Design review of an antibody Fv against a PTS EIIB type-3 protein

The target was a PTS EIIB type-3 domain-containing protein from Entomoplasmatales, possibly a single domain of it. Its site was a largely helical surface where acidic side chains lay beside exposed hydrophobic ones.

Target sequence: MKEIKGLILCSGGYSSSIISNRLNELGEEYNLKFEEGGYGNDNISALGDKYDLILFAPHLSMYFDEYEDVLLEKNVPLIQIESREYVSSNVEILFNRILEVLSL

Starting design: VH: EVQLVESGGGLVKPGGSLKLSCAASGFTQILPLWSWVRQSPEKRLEWVAEVRWTRAKTYYPDTLTGRFTISRDNAKNTLYLEMTSLRSEDTAMYYCASKTPYGGYWGQGTLVTVSA VL: DIVMTQSPSSLAVSVGEKVTMSCRSSQSPLSRTTGVPYLAWFQQKPGQSPKMLIYWRSRRASGVPDRFTGSGSGTDFTLTISSVQAEDLAVYYCKQSNGPYTFGGGTKLEIK

Co-folded model of the target and the binder:
């Protein structure tokens, strides 16, 4: 089964590692792996070449449309994580949206 | 192949309402960006509304906010434009358009005429 | 509102000639966030809906012949047709989409 690589973009913090760990547990069945990255560390176009899916942490929502436009050029979906999903107890809501976007 | 088809245009009196539809066919995925653009009798093009799928977010020019509502039904692969409080200056050919990496697709248009 | 000004309003040329038309925006269409220039050109042939020719200032849309070239910088943009064909008879519109979308008034190309 081909590995699907996801990237969670955030400005840092403890919450992103908890979310990525939980998503990696849920994604094991689908060979879906998640990494963390800092917003602004890499060019978004280059990230679209490396990852099959990119997620924005809640505080990055103001950049969503412009980044989506670039990633659409590469056929890489961008998902906006909602604030209510950015906690360990609600991560399954986010994961179900990820499955829907990936058609899994 | 891929096709967008508008319908629901017609003659309506000032102050009236109209709901336009745009049916999409031949697409293999949900369209991430979908919009309405109108062309006046003087051939001026004007953006009317846009909706994005992944956030269900809608956008309008300030001059049309409150009178026009864009919506989409992904199960039916259909885009809508609900227009209220219509004025003579809303007379135009209304096109639906999708945005893709390579530019996008436009329908043939549906004519809306607002006249007493 | 960002005003898009196209010139000339019309021109007529013979088949095989080079055509250049201009579009000026009142503000740069360049995204501060991604560097994408949100500038596009559309062709509308008589009796037809608009068709995208160029997006992101210089990218040709799928199926568009390479005689169509988009260029420019800052607020000044150009569509060039290197060797006009009879089927290029159309009105050409520019559009900016960095924020609320606005279109230019069009340049009508006629074939002598």
């Amino acid at each position: 089964m081909k590995e699907i690589k996801g990237l969670i973009l955030c400005s840092g913090g403890y919450s992103s590692s908890i979310i990525s760990n939980r998503l990696n547990e849920l994604g094991e069945e689908y060979n879906l792996k998640f990494e963390e990255g800092g917003y602004g560390n890499d060019n978004i176009s280059a990230l679209g070449d490396k990852y099959d899916l990119i997620l924005f942490a809640p505080h990055l929502s103001m950049y969503f449309d412009e980044y989506e436009d670039v990633l659409l050029e590469k056929n890489v979906p961008l998902i906006q994580i909602e604030s209510r999903e950015y906690v360990s107890s609600n991560v399954e809501i986010l994961f179900n949206r990820i499955l829907e976007v990936l058609s899994l | 192949e891929v096709q967008l088809v508008e319908s629901g245009g017609g003659l309506v009196k000032p102050g009236g309402s109209l709901k336009l539809s745009c049916a999409a066919s031949g697409f293999t995925q949900i369209l991430p960006l979908w919009s309405w653009v109108r062309q006046s009798p003087e051939k001026r093009l004007e953006w009317v509304a846009e909706v994005r799928w992944t956030r269900a977010k809608t956008y309008y020019p300030d001059t049309l906010t409150g009178r026009f509502t864009i919506s989409r039904d992904n199960a039916k692969n259909t885009l809508y434009l609900e227009m209220t409080s219509l004025r003579s200056e809303d007379t135009a050919m209304y096109y639906c358009a999708s945005k893709t990496p390579y530019g996008g697709y436009w329908g043939q248009g549906t004519l809306v005429t607002v006249s007493a | 509102d960002i005003v898009m000004t196209q010139s000339p309003s019309s021109l007529a040329v013979s088949v095989g000639e080079k055509v250049t038309m201009s579009c000026r925006s009142s503000q740069s269409p360049l995204s501060r966030t991604t560097g994408v220039p949100y500038l596009a050109w559309f062709q509308q042939k008589p009796g037809q809906s608009p068709k995208m020719l160029i997006y992101w200032r210089s990218r040709r849309a799928s199926g568009v012949p390479d005689r169509f070239t988009g260029s420019g910088s800052g607020t000044d943009f150009t569509l060039t047709i290197s060797s006009v064909q009879a089927e290029d008879l159309a009105v050409y519109y520019c559009k900016q989409s960095n924020g609320p979308y606005t279109f230019g008034g069009g340049t009508k190309l006629e074939i002598k």

Every structure and binding effect described here was predicted by computer, not measured. Numbering runs sequentially along each chain. Antibody residues are labelled VH or VL, and unlabelled residues belong to the target. Each candidate was made from the baseline, the best design up to that point, and compared with it.

Candidate 1 changed VL tyrosine 38 to leucine in CDR-L1. The tyrosine had rested against Asp69 and hydrogen-bonded to it. Predicted affinity decreased sharply, and no reliable pose emerged. Leucine's side chain cannot hydrogen-bond, and the starting arrangement probably depended on that link.

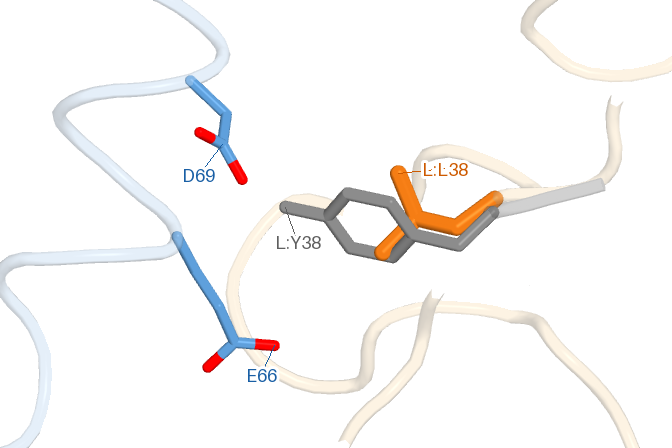
VL tyrosine 38 to leucine near target Glu66 and Asp69, with the old side chain gray, the new one orange and target residues blue. Only one of the repeated predictions is pictured each time, with dashes for its possible hydrogen bonds; the text follows the consensus of the predictions, so the two can differ.

Candidate 2 changed VH tryptophan 53 to tyrosine in CDR-H2, where the indole had lain against Val101. The calculation strongly disfavored it and could not place the antibody with confidence. The smaller, more polar ring may have covered the valine less well.

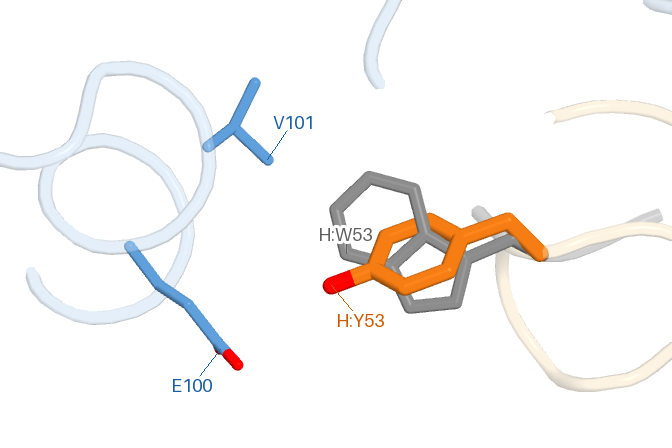
VH tryptophan 53 to tyrosine, with target Glu100 and Val101.

Candidate 3 combined VH proline 32 to leucine, VH threonine 54 to leucine and VL threonine 33 to tyrosine. The proline had touched Leu72, VH Thr54 had hydrogen-bonded to Glu68, and VL Thr33 had bonded to Glu66 while touching Tyr67. The modelled interaction became much weaker. With the pose uncertain, no single change could be blamed.

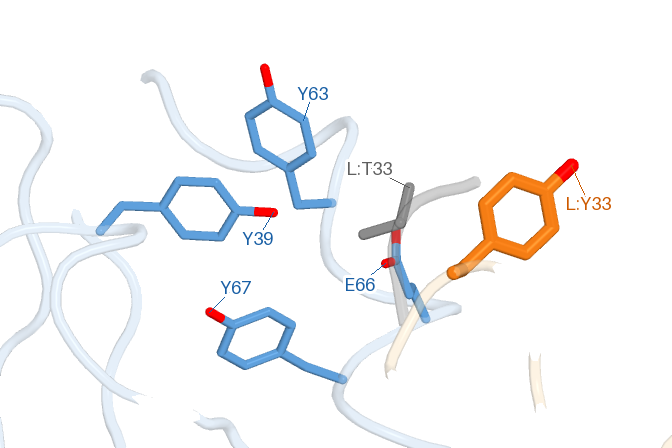
VL threonine 33 to tyrosine, with target Tyr39, Tyr63, Glu66 and Tyr67.

Candidate 4 changed VH leucine 33 to alanine in CDR-H1, shortening a side chain that had only grazed Asp69. Predicted affinity decreased, and the pose was unresolved. So slight a contact did not explain the loss.

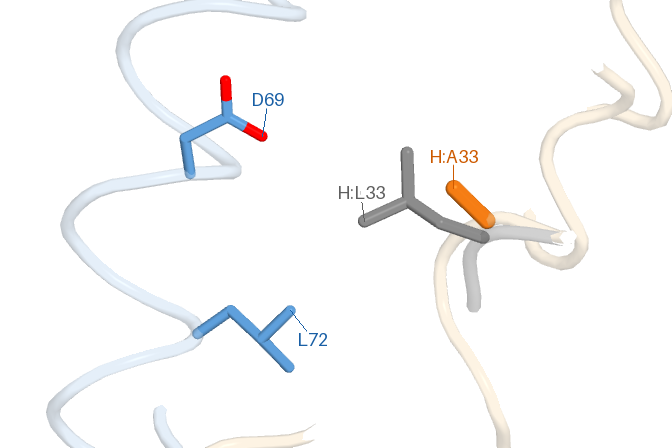
VH leucine 33 to alanine, with target Asp69 and Leu72.

Candidate 5 changed only VH threonine 54 to leucine, at the CDR-H2 position hydrogen-bonded to Glu68. It was heavily disfavored by the calculation and gave no dependable pose. Replacing a hydroxyl with hydrocarbon beside a carboxylate was the likely cost, and could have sufficed to explain candidate 3.

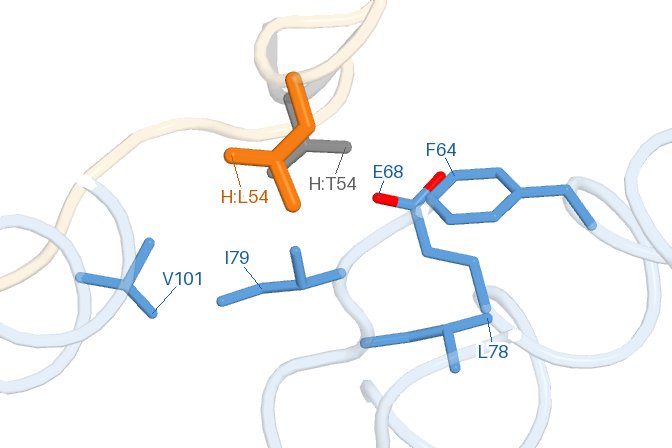
VH threonine 54 to leucine, with target Phe64, Glu68, Leu78, Ile79 and Val101.

Candidate 6 changed VL threonine 34 to aspartate in CDR-L1, where it had nestled against Glu66, Tyr67 and Val70. Predicted affinity fell steeply. No new contacts could be trusted, but the acidic surface probably repelled the added negative charge.

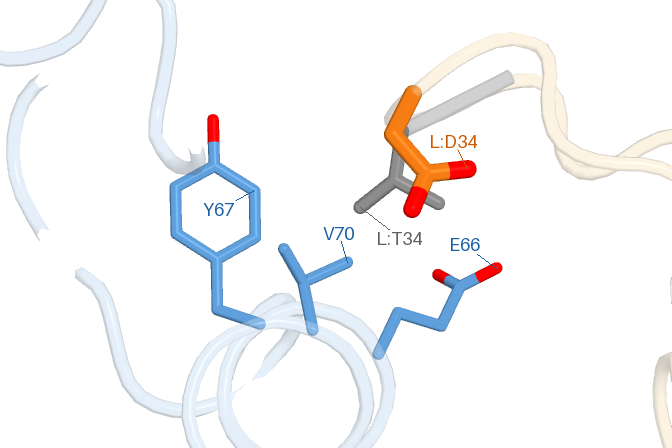
VL threonine 34 to aspartate, with target Glu66, Tyr67 and Val70.

Candidate 7 changed VH arginine 52 to asparagine, VH arginine 55 to tyrosine and VH proline 101 to leucine. VH Arg52 had formed salt bridges with Asp65, Glu68 and Asp69. VH Arg55 had reached Phe64, Gln80 and the Ser61 backbone, and the proline had touched Leu72 and Glu73. The modelled interaction weakened greatly and had no clear pose, plausibly because charge pairing was lost.

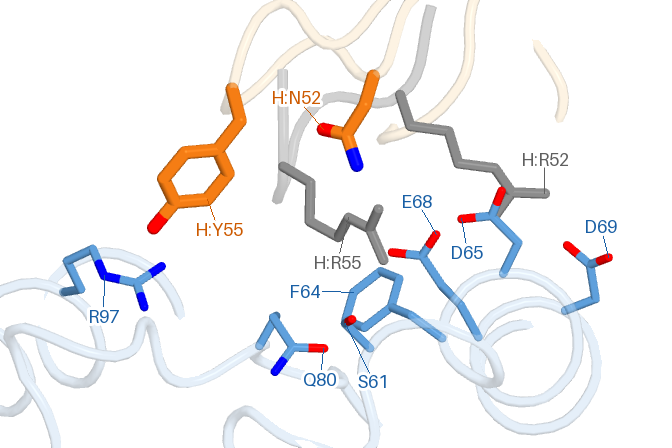
VH arginine 52 to asparagine and arginine 55 to tyrosine, with target residues including Phe64, Asp65, Glu68 and Asp69.

Candidate 8 changed VH proline 32 to leucine, VH glycine 104 to asparagine and VL serine 31 to tyrosine. The proline had touched Leu72, the glycine had lacked a steady partner, and the serine had hydrogen-bonded to Glu66. Predicted affinity increased, and this became the baseline. In a shifted pose, VH Leu32 spanned Leu72 and Pro77, VH Asn104 hydrogen-bonded to Asn75, and VL Tyr31 lay over Glu66 and Val70 while bonding to Asp69. VH Ile30 gained Val101, VH Leu33 gained Leu72, and VH Arg52 traded Asp65 for Leu72. Better hydrophobic coverage probably helped, although no change was isolated.

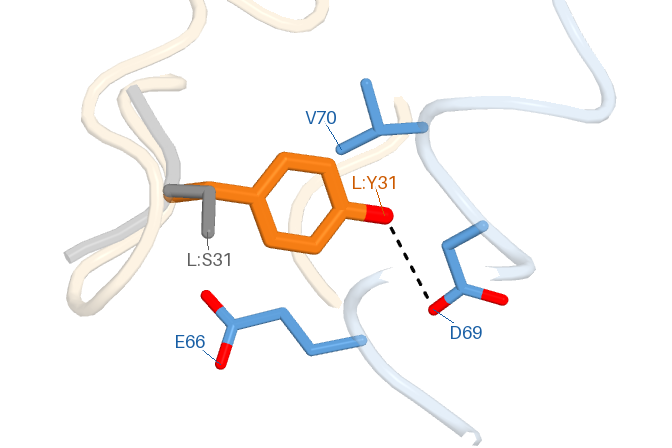
VL serine 31 to tyrosine, with target Glu66, Asp69 and Val70.

Candidate 9 changed VH glycine 103 to leucine in CDR-H3. The glycine's backbone had hydrogen-bonded to Asn75. The calculation strongly disfavored the change and found no convincing pose. A bulky side chain may have crowded the loop or distorted its backbone.

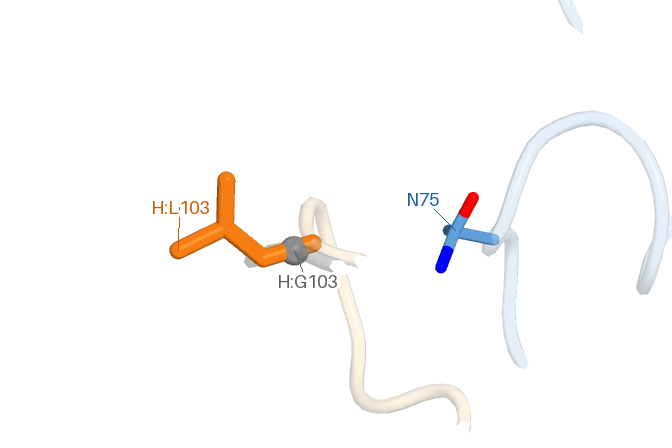
VH glycine 103 to leucine, with target Asn75.

Candidate 10 changed VH arginines 52 and 55 to glutamine and VH proline 101 to threonine. Between them, the arginines had paired with Asp65, Glu68 and Asp69, while the proline had met Pro77. Predicted affinity dropped far below the baseline, leaving the pose in doubt. Removing positive charge was again a likely contributor.

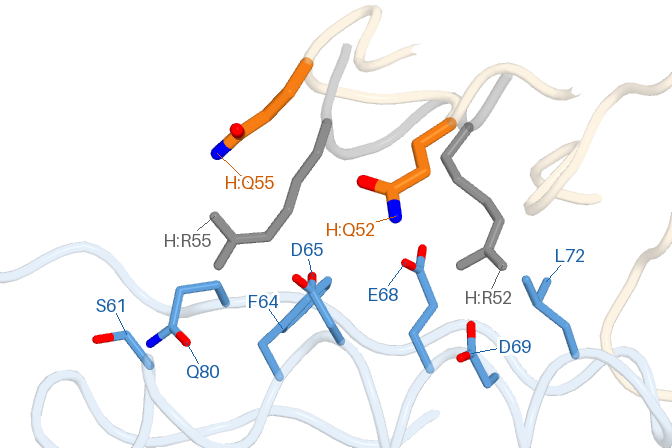
VH arginines 52 and 55 to glutamine, with target residues including Phe64, Asp65, Glu68 and Asp69.

Candidate 11 changed VH threonine 54 to leucine, VH proline 101 to leucine and VH asparagine 104 to glutamine. The threonine had contacted Phe64 and Glu68, the proline Pro77, and the asparagine Asn75. A much weaker modelled interaction resulted, without a reliable pose. Disrupted hydrogen bonds to Glu68 or Asn75 may have contributed.

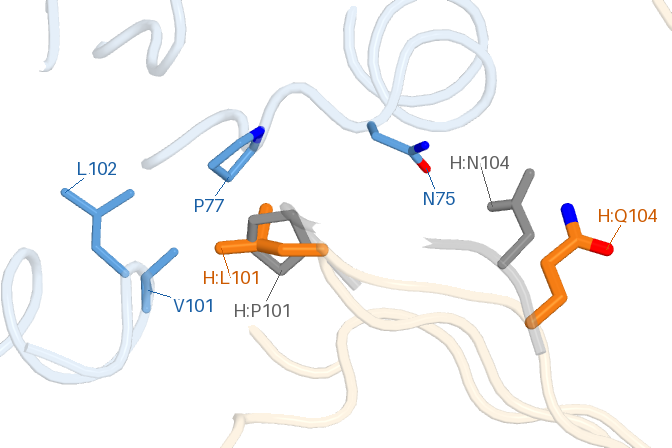
VH proline 101 to leucine and asparagine 104 to glutamine, with target Asn75, Pro77, Val101 and Leu102.

Candidate 12 changed VL tyrosine 38 to leucine on the current baseline, where the tyrosine had hydrogen-bonded to Glu73 and the Asp69 backbone. The modelled interaction got stronger, and the change was carried forward. The leucine settled against Val70, which VL Tyr31 no longer touched. This reversed the result of candidate 1, probably because the shifted pose let a hydrophobic contact replace the polar ones.

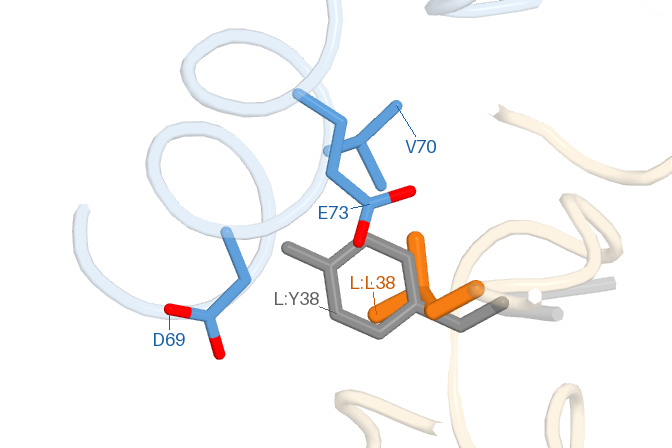
VL tyrosine 38 to leucine, with target Asp69, Val70 and Glu73.

Candidate 13 changed VH phenylalanine 27 to asparagine, VH threonine 54 to isoleucine and VL tryptophan 56 to valine. The phenylalanine had made no lasting contact, the threonine had met Phe64 and Glu68, and the CDR-L2 tryptophan had covered Ser45, Val70, Glu73 and Lys74. Predicted affinity decreased greatly. The isoleucine met Pro77 and Val101, while the valine kept only Lys74, now close to the like-charged VL Arg59. Losing the broad ring and the Glu68 hydrogen bond probably both mattered.

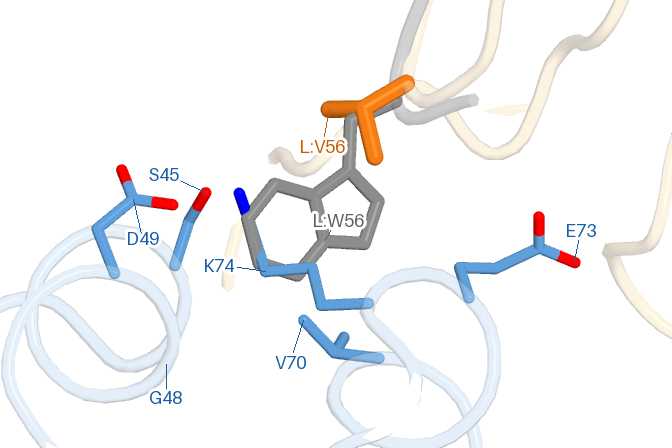
VL tryptophan 56 to valine, with target residues including Ser45, Val70, Glu73 and Lys74.

Candidate 14 changed VH phenylalanine 27 to methionine, VH arginine 52 to phenylalanine and VL arginine 59 to glutamate. VH Phe27 had lacked a partner, VH Arg52 had paired with Glu68 and Asp69, and VL Arg59 with Asp49. The calculation disfavored the combination. VH Phe52 still touched Glu68 and Leu72, and VL Glu59 merely brushed Ser45. Packing apparently could not compensate for the missing salt bridges.

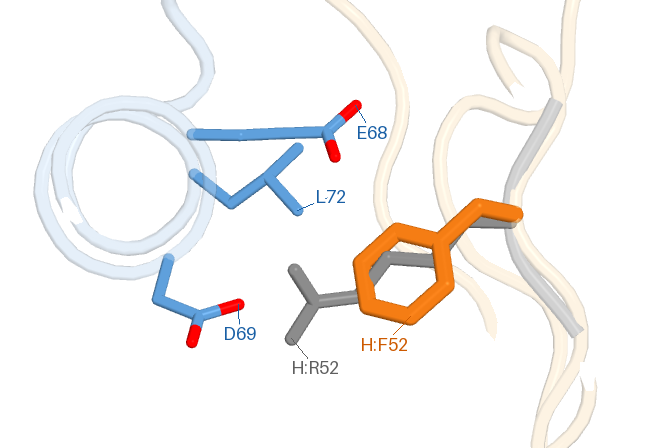
VH arginine 52 to phenylalanine, with target Glu68, Asp69 and Leu72.

Candidate 15 changed VH leucine 32 to alanine in CDR-H1, where it had contacted Leu72, Asn75 and Pro77. The modelled interaction grew far weaker. Alanine scarcely reached Leu72, and the pose moved: VH Arg52 returned to Asp65, while VH Lys99 and VH Thr100 lost hydrogen bonds to Leu72 and Asn75, respectively. The leucine's bulk therefore seemed to anchor the baseline pose.

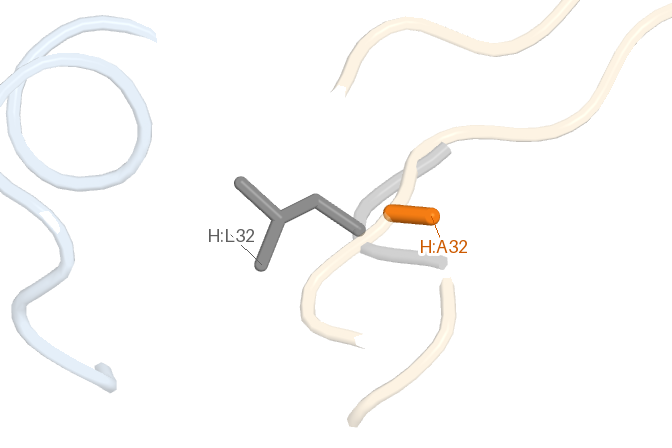
Close-up of VH leucine 32 to alanine.

Candidate 16 changed VH arginine 52 to histidine, VH tyrosine 102 to asparagine and VL arginine 59 to lysine. VH Arg52 had bridged Glu68 and Asp69, the tyrosine had held Leu102, and VL Arg59 had paired with Asp49. Predicted affinity fell sharply. Lysine kept its salt bridge, but histidine made only a hydrogen bond to Glu68, asparagine found no steady partner, and CDR-H3 lost backbone bonds to Asn75. The VH changes were the likelier cause.

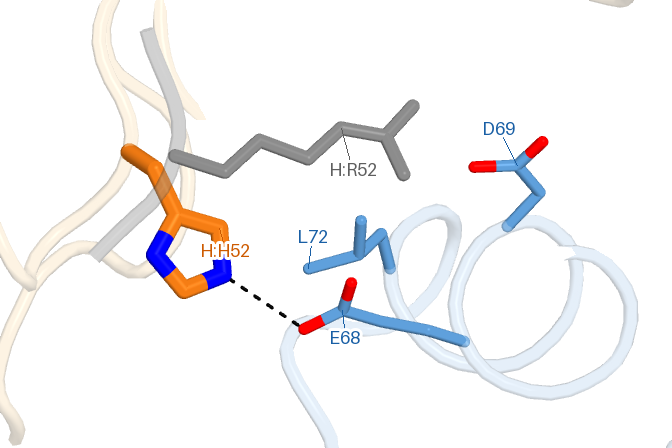
VH arginine 52 to histidine, with target Glu68, Asp69 and Leu72.

The best design was candidate 12, which carried VH Leu32, VH Asn104, VL Tyr31 and VL Leu38. The calculation strongly favored it over the start, with moderate confidence in its interface.

Final design: VH: EVQLVESGGGLVKPGGSLKLSCAASGFTQILLLWSWVRQSPEKRLEWVAEVRWTRAKTYYPDTLTGRFTISRDNAKNTLYLEMTSLRSEDTAMYYCASKTPYGNYWGQGTLVTVSA VL: DIVMTQSPSSLAVSVGEKVTMSCRSSQSPLYRTTGVPLLAWFQQKPGQSPKMLIYWRSRRASGVPDRFTGSGSGTDFTLTISSVQAEDLAVYYCKQSNGPYTFGGGTKLEIK

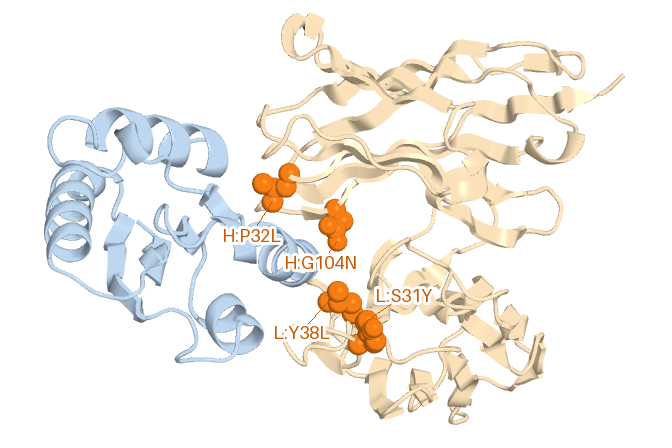
The final complex, with the target pale blue, the antibody pale orange and side chains that differ from the start as orange spheres.

Overall, the predictions favored positive charge facing the target's acids: arginines at VH 52 and 55 toward Asp65, Glu68 and Asp69, and a basic residue at VL 59 toward Asp49, although these were only varied alongside other changes. They also favored substantial hydrophobic side chains, with VH Leu32 on Leu72 and Pro77, VH Trp53 on Val101, and VL Trp56 across Val70 and Lys74. Small residues suited the close polar contacts, namely VH Thr54 at Glu68 and VH Gly103 in the loop holding Asn75.

The calculation disfavored designs that neutralized the arginines, put an acid at VL 34, shrank the hydrophobic anchors, or placed bulky aliphatic residues at VH 54 or 103. Its preference at VL 38 depended on context: tyrosine beside Asp69 in the starting pose, but leucine against Val70 once the pose had shifted.